# A nanobody against the strand face of a tail protein

The nanobody covers a face of the target, a tail protein, built from neighboring strands and bordered by loops. The surface mixes hydrophobic side chains and histidines with a good many acidic residues. All structures and outcomes here are computed, so a verdict on binding describes the predicted quality of the interface and has no experiment behind it.

Target sequence: MLKKLGLVDFHKALKQNIEFFTNKRAYDFVPDGTAAPFYVIEVVDKYPEGTKVMWAEVFSVWIHAIAEEDNSKIGVYSLVEELEEALTMELELPDGFELIRQEQTGIQSLQKDESGEWHAIISYDFKIAYGFKSKI

Starting nanobody (VHH): QVQLQESGGGLVQAGGSLRLSCAASGYDLILYNMGWYRQAPGKEREFVAAIYIGGRTEYADSVKGRFTISRDNAKNTVYLQMNSLKPEDTAVYYCAAKKPTRRSFDYWGQGTQVTVSS

Here is the predicted structure of the unmutated complex.
């Protein structure tokens, strides 16, 4: 019986990577009144993408970057650049799981609200192998 | 500023279902924590459900298992699917939005009436 990488373990690995390399908090749930800047991790999809020889899944995520209030894009650009640099570092996964692909798939949103808070949403895919098929 | 408009209320028999919609304009809903609140005559407004940025949902104990909040980003709309309705669910239902950095909901819709008959 093969075990898939659980959403909890995946989230933990991604959170640890982002927080370590950006020195910013990355939440799954933001407490009321949390001051910017910070990131929010949203797993938006998970689907199989194995091969004839490999069991694998893709985790599709949105990573929100929420900047301090101002009328300038510089703050949110810095958050996005820091995130992109952090995610050039491979996630550290538990034994039995191998990162096959880790890549940005686009910018979903880059907007300012009335108060001058910039909010970016960057999408990433993480393909993770969790075993090999017994038949080749 | 974000503007919110509820729809889908009406009269329904106990045990029935309704789906409320909250359409937003001005800004994309994906920037906001969204909530549903309700107020019966002579009572205080009470929390019903929320969907947060990041995708997490929360429900009042009185509606858990019967109500489901969801959003459709392409339509810039939040839904409240209400099943197994009870007379106690009769109220005006309000959609609300707040930024994740705020403690209070800043934006409110005008409300839609839900009436559940016995």
């Amino acid at each position: 019986m093969l075990k898939k990488l659980g959403l909890v373990d995946f989230h933990k690995a991604l959170k640890q990577n982002i927080e370590f390399f950006t020195n910013k908090r990355a939440y799954d749930f933001v407490p009321d009144g949390t001051a910017a800047p910070f990131y929010v991790i949203e797993v938006v999809d998970k689907y199989p993408e194995g091969t004839k020889v490999m069991w694998a899944e893709v985790f599709s995520v949105w990573i929100h970057a929420i900047a301090e209030e101002d009328n300038s894009k510089i703050g949110v650009y810095s958050l996005v650049e820091e995130l992109e640099e952090a995610l050039t570092m491979e996630l550290e996964l538990p034994d039995g799981f191998e990162l096959i692909r880790q890549e940005q798939t686009g910018i979903q949103s880059l907007q300012k609200d009335e108060s001058g808070e910039w909010h970016a949403i960057i999408s990433y895919d993480f393909k993770i192998a969790y075993g090999f098929k017994s038949k080749i | 500023q974000v503007q919110l408009q509820e729809s889908g209320g009406g009269l329904v028999q106990a045990g029935g279902s309704l789906r409320l919609s909250c359409a937003a304009s001005g800004y994309d809903l994906i920037l906001y924590n969204m909530g549903w609140y309700r107020q019966a005559p002579g009572k205080e407004r009470e929390f019903v459900a929320a969907i947060y940025i990041g995708g997490r949902t929360e429900y009042a104990d009185s509606v858990k298992g019967r109500f489901t909040i969801s959003r459709d980003n392409a339509k810039n709309t939040v839904y409240l699917q209400m099943n197994s309705l009870k007379p106690e669910d009769t109220a005006v239902y309000y959609c609300a939005a707040k930024k994740p950095t705020r403690r209070s909901f800043d934006y409110w819709g005008q409300g839609t009436q839900v009436t559940v008959s016995s």

Numbering is sequential along each chain, with no antibody scheme applied. Mutations are always in the binder. Each mutant is built on the baseline, the best design so far, and is compared with it.

## CDR2 and CDR3 against target F29 and F38

Y52F+T101L is a far poorer predicted binder than the starting design. In the baseline, binder Y52 in CDR2 rests against target F29, while T101 in CDR3 lies on target F38 and hydrogen-bonds to E117. Each mutation removes a hydroxyl, and leucine cannot replace the bond to E117. The mutant cannot be placed reliably on the target, and the two mutations cannot be judged separately.

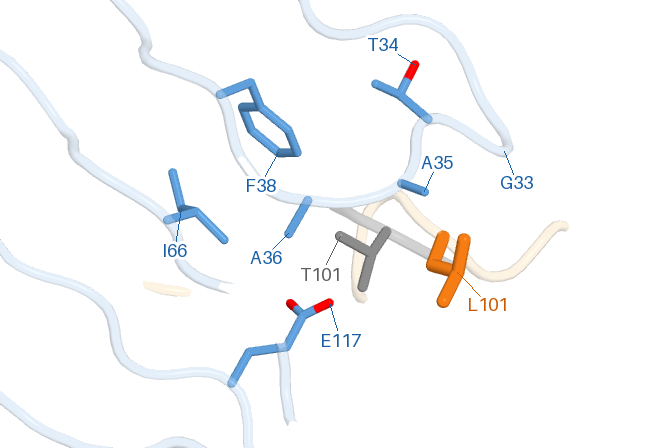
T101L is shown near target F38, I66 and E117, with the old side chain gray, the new one orange and target residues blue. Throughout, dashed lines are the polar contacts of just the one model drawn; the discussion ignores those that don't recur across predictions.

With Y52K+R103P, predicted affinity falls. The lysine leaves target F29 and only grazes E42, while CDR3 position 103 trades its contact with target G33 for F29 and V30. The whole binder shifts: its I30 moves from target I121 to S109, I53 moves from V40 to E42, and R56 loses F29. A new salt bridge from binder K99 to target E114 apparently does not make up for the lost hydrophobic contacts.

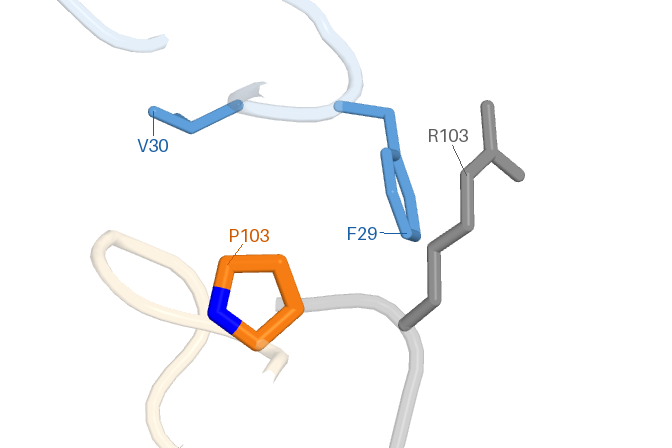
R103P is shown beside target F29 and V30, with the old binder laid onto the new pose.

Computed binding goes down for I53M+T101N. Methionine keeps the CDR2 contacts with target V40 and H64 and also reaches H119. Asparagine stays on target F38 but gives up E117, hydrogen-bonding instead to the backbone of G33 and T34, and binder R102 loses its salt bridge to target E69. The bond to E117 may be worth more than its replacements, though the methionine could also be responsible.

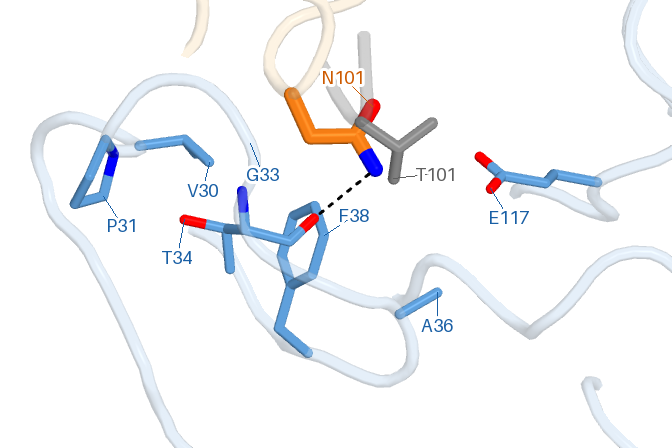
T101N is shown among target G33, T34, F38 and E117.

## The target's turn from K112 to S115

Y27N+K99P is a better predicted binder and becomes the baseline. In CDR1, Y27 lies along target D113 and E114 and bonds to the E114 backbone, whereas the smaller asparagine bonds to the backbone of K112. In CDR3, proline keeps the contact with target D113 but forfeits the lysine's salt bridges to E69 and D113 and its hydrogen bond to S115. Binder V2 gains a backbone bond to target E114, binder D28 switches from Q111 to S109, and R102 lets go of E69.

Salt bridges are lost and the design still improves. Exposed ion pairs often contribute little because water competes for them, so a stiffer CDR3 or a better fit to the turn may count for more.

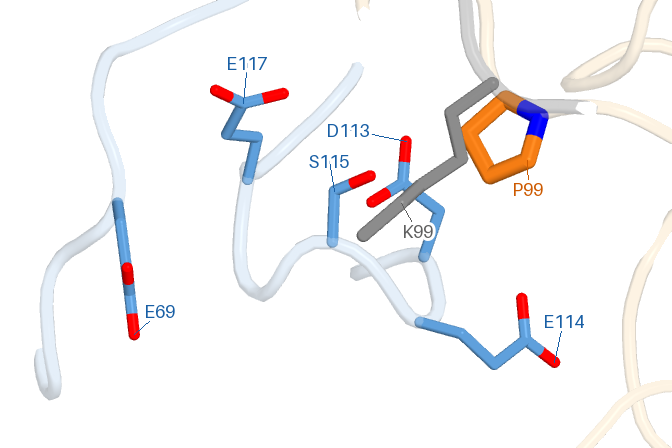
K99P is shown with target E69, D113, E114, S115 and E117.

## CDR2 and the CDR1 contact with target E114

The predicted effect of Y52G+I53M is strongly negative. Glycine removes the ring that meets target F29 and probably loosens CDR2, while methionine puts a flexible chain where isoleucine sits against V40 and H64. No dependable binding mode emerges. Methionine held those contacts in the earlier mutant, which casts suspicion on the glycine without proving it.

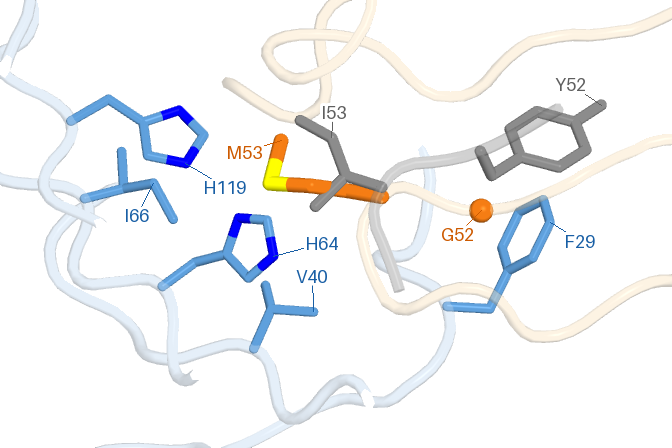
I53M and Y52G are shown near target F29, V40, H64 and H119.

Y32Q alone makes predicted affinity fall sharply. Binder Y32 in CDR1 lies against target D113 and E114 and hydrogen-bonds to E114. Glutamine can also donate a hydrogen bond, yet the modelled complex becomes uncertain. The site seems to need the tyrosine's flat ring and reach as well as a polar tip.

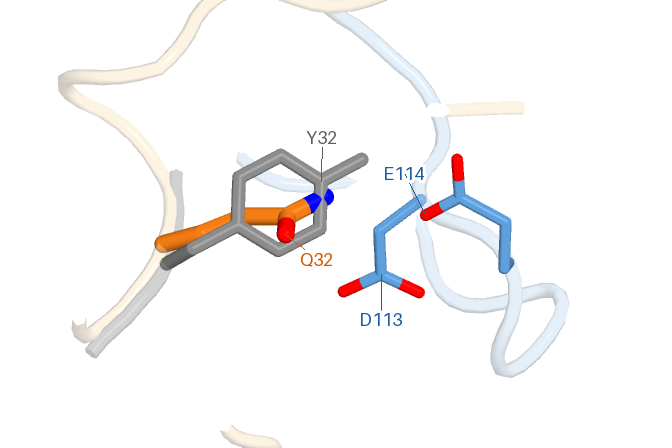
Y32Q is shown beside target D113 and E114, with the mutant laid onto the baseline pose.

Y52K, now on its own, gives a much poorer predicted binder. The lysine abandons target F29 and only brushes V30 and D32. The damage extends to CDR1, where N27 loses target K112, binder D28 loses S109 and I30 loses W62. This suggests that the tyrosine on F29 helps orient the entire binder, and that a positive charge near acidic residues is no substitute.

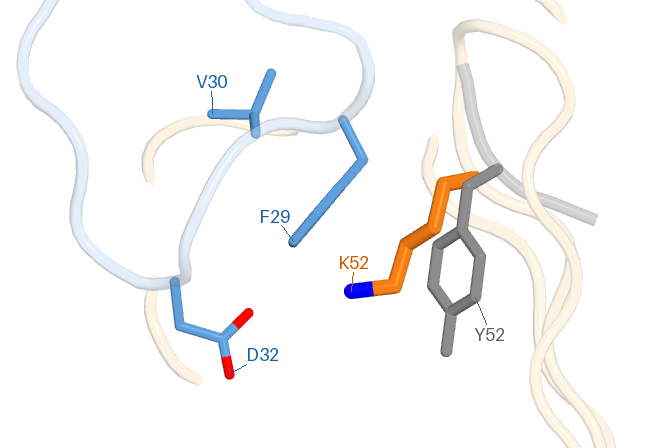
Y52K is shown with target F29, V30 and D32.

Computed binding goes down steeply with G54Y. This CDR2 glycine sits just within reach of target D28, V40, I41, E42 and H64. That may look like a gap to fill, but with tyrosine the binder has no trustworthy placement. There is probably too little room for a ring, or the loop needs a backbone shape that glycine adopts most easily.

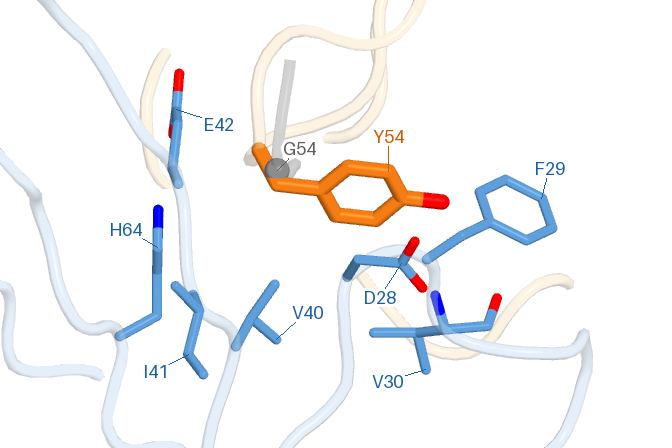
G54Y is shown near target D28, V40, I41, E42 and H64, with the mutant laid onto the baseline pose.

For Y32P+Y52F the predicted effect is again strongly negative. Proline removes the ring and hydrogen bond that binder position 32 offers target D113 and E114, and it constrains the CDR1 backbone. Phenylalanine keeps a ring for target F29 but lacks the hydroxyl. With no well-defined complex, their shares of the loss are unknown.

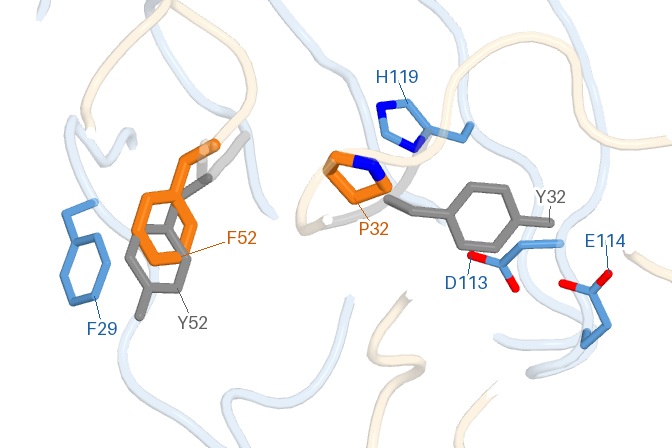
Y32P and Y52F are shown near target F29, D113, E114 and H119, with the mutant laid onto the baseline pose.

D28E+Y32I is a far poorer predicted binder. Glutamate lengthens the binder side chain that hydrogen-bonds to target S109, and isoleucine presents a branched hydrocarbon to the acidic D113 and E114. The binder's position is again unresolved. Losing Y32 could be enough to explain this, so the mutant says little about D28E.

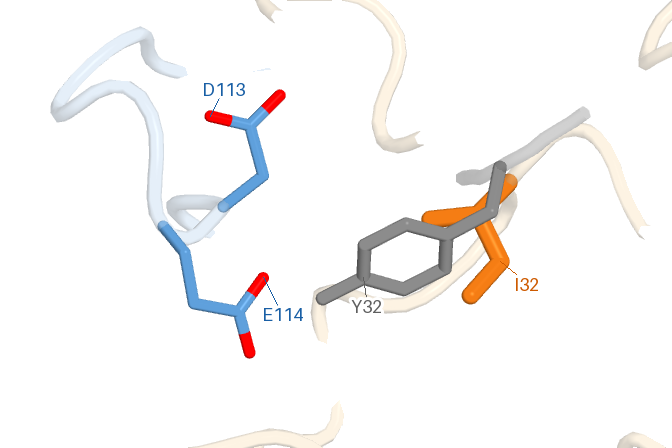
Y32I is shown beside target D113 and E114, with the mutant laid onto the baseline pose.

## The binder's loops along both edges of the site

Predicted affinity falls with R56K+P99A. Lysine preserves the CDR2 arginine's contact with target F29, but alanine only skims D113 and S115, where proline sits firmly against D113. Binder I53 also loses target H64, and binder D28 returns from S109 to Q111. The proline's bulk and rigidity may be what is missing, although R56K could contribute.

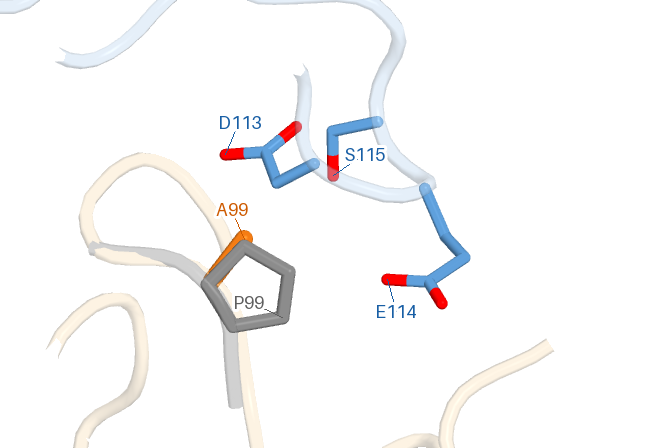
P99A is shown with target D113, E114 and S115.

N27R+Y32W sends computed binding far down. Arginine replaces the short side chain that bonds to the backbone of target K112, and tryptophan replaces the tyrosine bonded to E114. The prediction settles on no reliable arrangement. Both residues are larger and may crowd the target's turn, even though one is positively charged and the other aromatic.

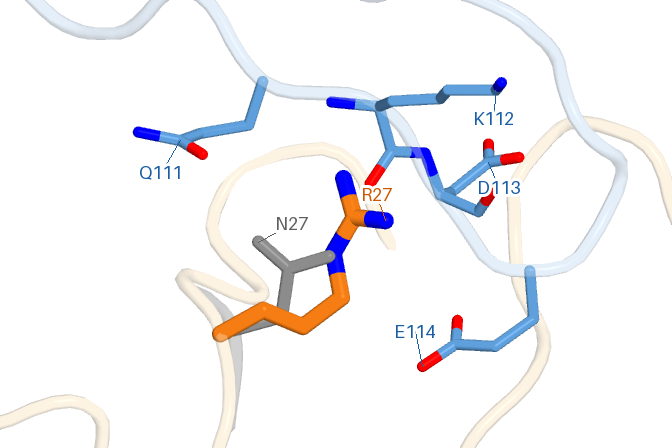
N27R is shown near target Q111, K112, D113 and E114, with the mutant laid onto the baseline pose.

The predicted effect of T101Q+R102S is large and negative. Glutamine retains a hydrogen bond to target E117 and adds contacts with G33 and T34, but leaves F38. Serine loses the arginine's hydrogen bond to target S115 and makes only a glancing contact with D32. Binder R103 loses target G33, and binder D28 swaps S109 for Q111. A bond to E117 is evidently not sufficient, and the contacts with F38 or S115 may matter too.

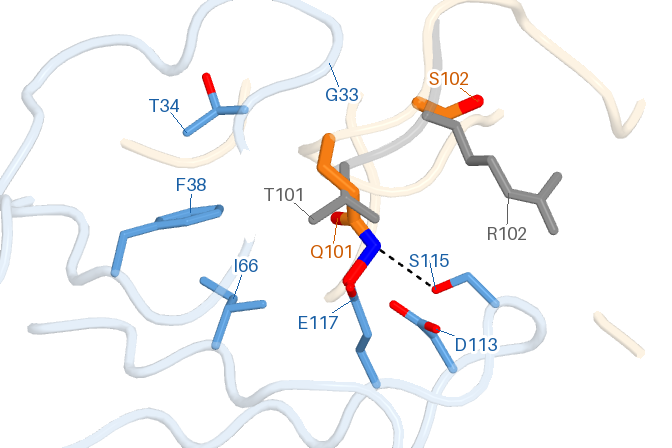
T101Q and R102S are shown among target G33, T34, F38, S115 and E117.

Y52S+R102K is also a much poorer predicted binder. Serine still touches target F29, though with far less surface than a ring. Lysine keeps the charge at binder position 102 but loses the hydrogen bond to target S115. CDR1 rearranges, with N27 moving from target K112 to E114 and binder D28 from S109 to Q111. Either the smaller side chain on F29 or the missing guanidinium group could account for the loss.

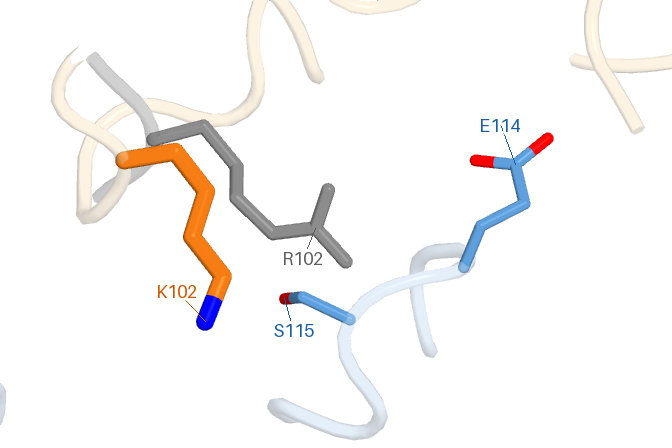
R102K is shown beside target E114 and S115.

With Y52F+I53V, predicted affinity falls a long way. Phenylalanine makes only marginal contact with target F29 and V30, and valine keeps H64 but no longer reaches V40. Across the interface, binder P99 loses target D113 and binder D28 again trades S109 for Q111. Both mutations are small trims, so CDR2 appears to need a precise fit. No partner is evident for the tyrosine hydroxyl, leaving its role unexplained.

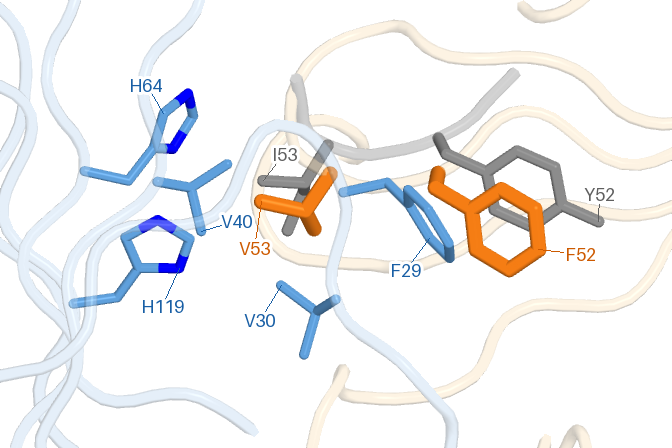
I53V and Y52F are shown with target F29, V30, V40, H64 and H119.

## The strands around target I66 and H119

Computed binding goes up with P100A+Y107I, which is carried forward. In the baseline, binder P100 only hovers near target V30, F38, I66, D113 and H119, while alanine settles against I66. Isoleucine at CDR3 position 107 keeps the tyrosine's contact with target E114. Binder L31 gains target I121, although V2 loses its close fit to E114 and R103 loses G33. Removing the second of two consecutive prolines may let CDR3 seat more closely, but Y107I could equally be helping.

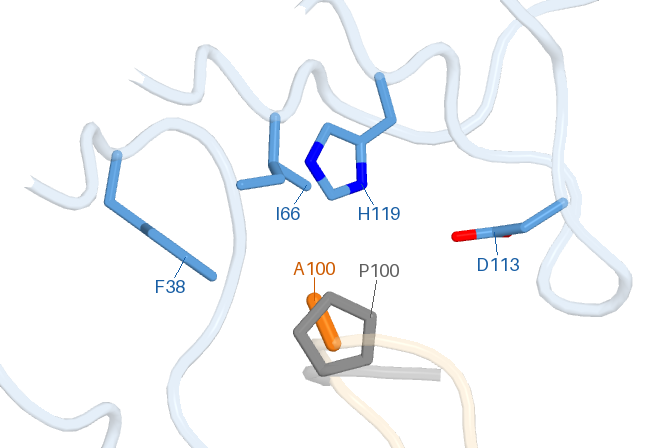
P100A is shown among target F38, I66, D113 and H119.

L31I is a better predicted binder and is kept. The CDR1 leucine touches target Q111, H119 and I121, whereas isoleucine touches D113 and H119 and allows a backbone hydrogen bond to H119. Binder D28 adds a backbone bond to target Q111, and R102 turns its contact with S115 into a hydrogen bond, while framework N73 loses target W62. The two side chains are the same size, so the gain probably comes from branching nearer the backbone, which may align CDR1 better with the strands.

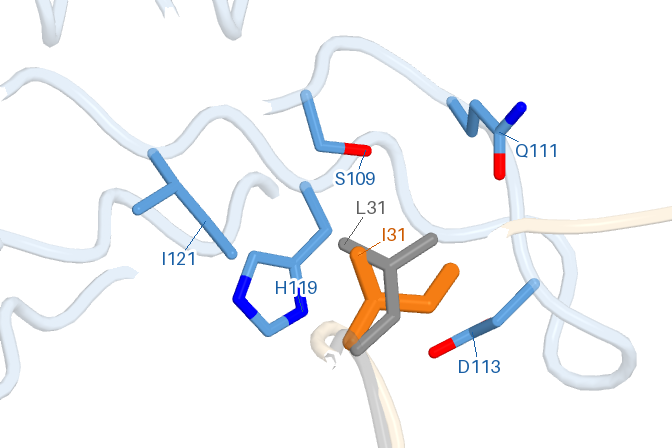
L31I is shown with target S109, Q111, D113, H119 and I121.

## What the predictions favor

The best design carries Y27N+L31I+K99P+P100A+Y107I. It is a far better predicted binder than the start, and its interface is modelled with confidence.

Final sequence: QVQLQESGGGLVQAGGSLRLSCAASGNDLIIYNMGWYRQAPGKEREFVAAIYIGGRTEYADSVKGRFTISRDNAKNTVYLQMNSLKPEDTAVYYCAAKPATRRSFDIWGQGTQVTVSS

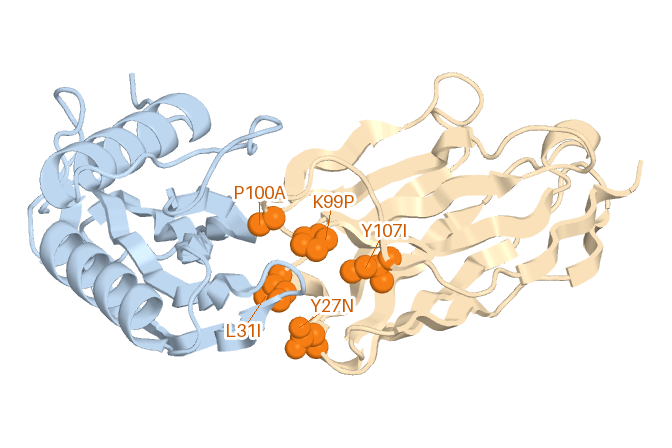
The whole final complex is shown with the target pale blue, the binder pale orange and the side chains that differ from the start as orange spheres.

The predictions favor a tyrosine on each side of the site: binder Y32 against target D113 and E114, and binder Y52 against F29. Every mutant that replaces either has lower predicted affinity, and single mutations confirm the sensitivity of both positions. G54 is best left as glycine.

On the strands, compact hydrophobic side chains are favored. Binder I31, which has a single mutation to support it, meets target H119. I53 covers V40 and H64, A100 meets I66, and the untested I30 spans W62, Q108, S109 and I121.

Around the target's turn, the favored design uses well-placed hydrogen bonds: binder N27 to the K112 backbone, D28 to S109 and Q111, T101 to E117 while resting on F38, and R102 to S115 and the E114 backbone. P99 lies against target D113. The evidence for these positions comes from paired mutations and is less certain.

The predictions argue against adding bulk at binder position 54, trimming the CDR2 side chains that meet the target, or introducing positive charge merely because the surface is acidic. Framework R71 keeps its salt bridge to target E42, but the design improves while shedding those from CDR3, so shape and hydrogen-bond geometry appear to be the better guides here.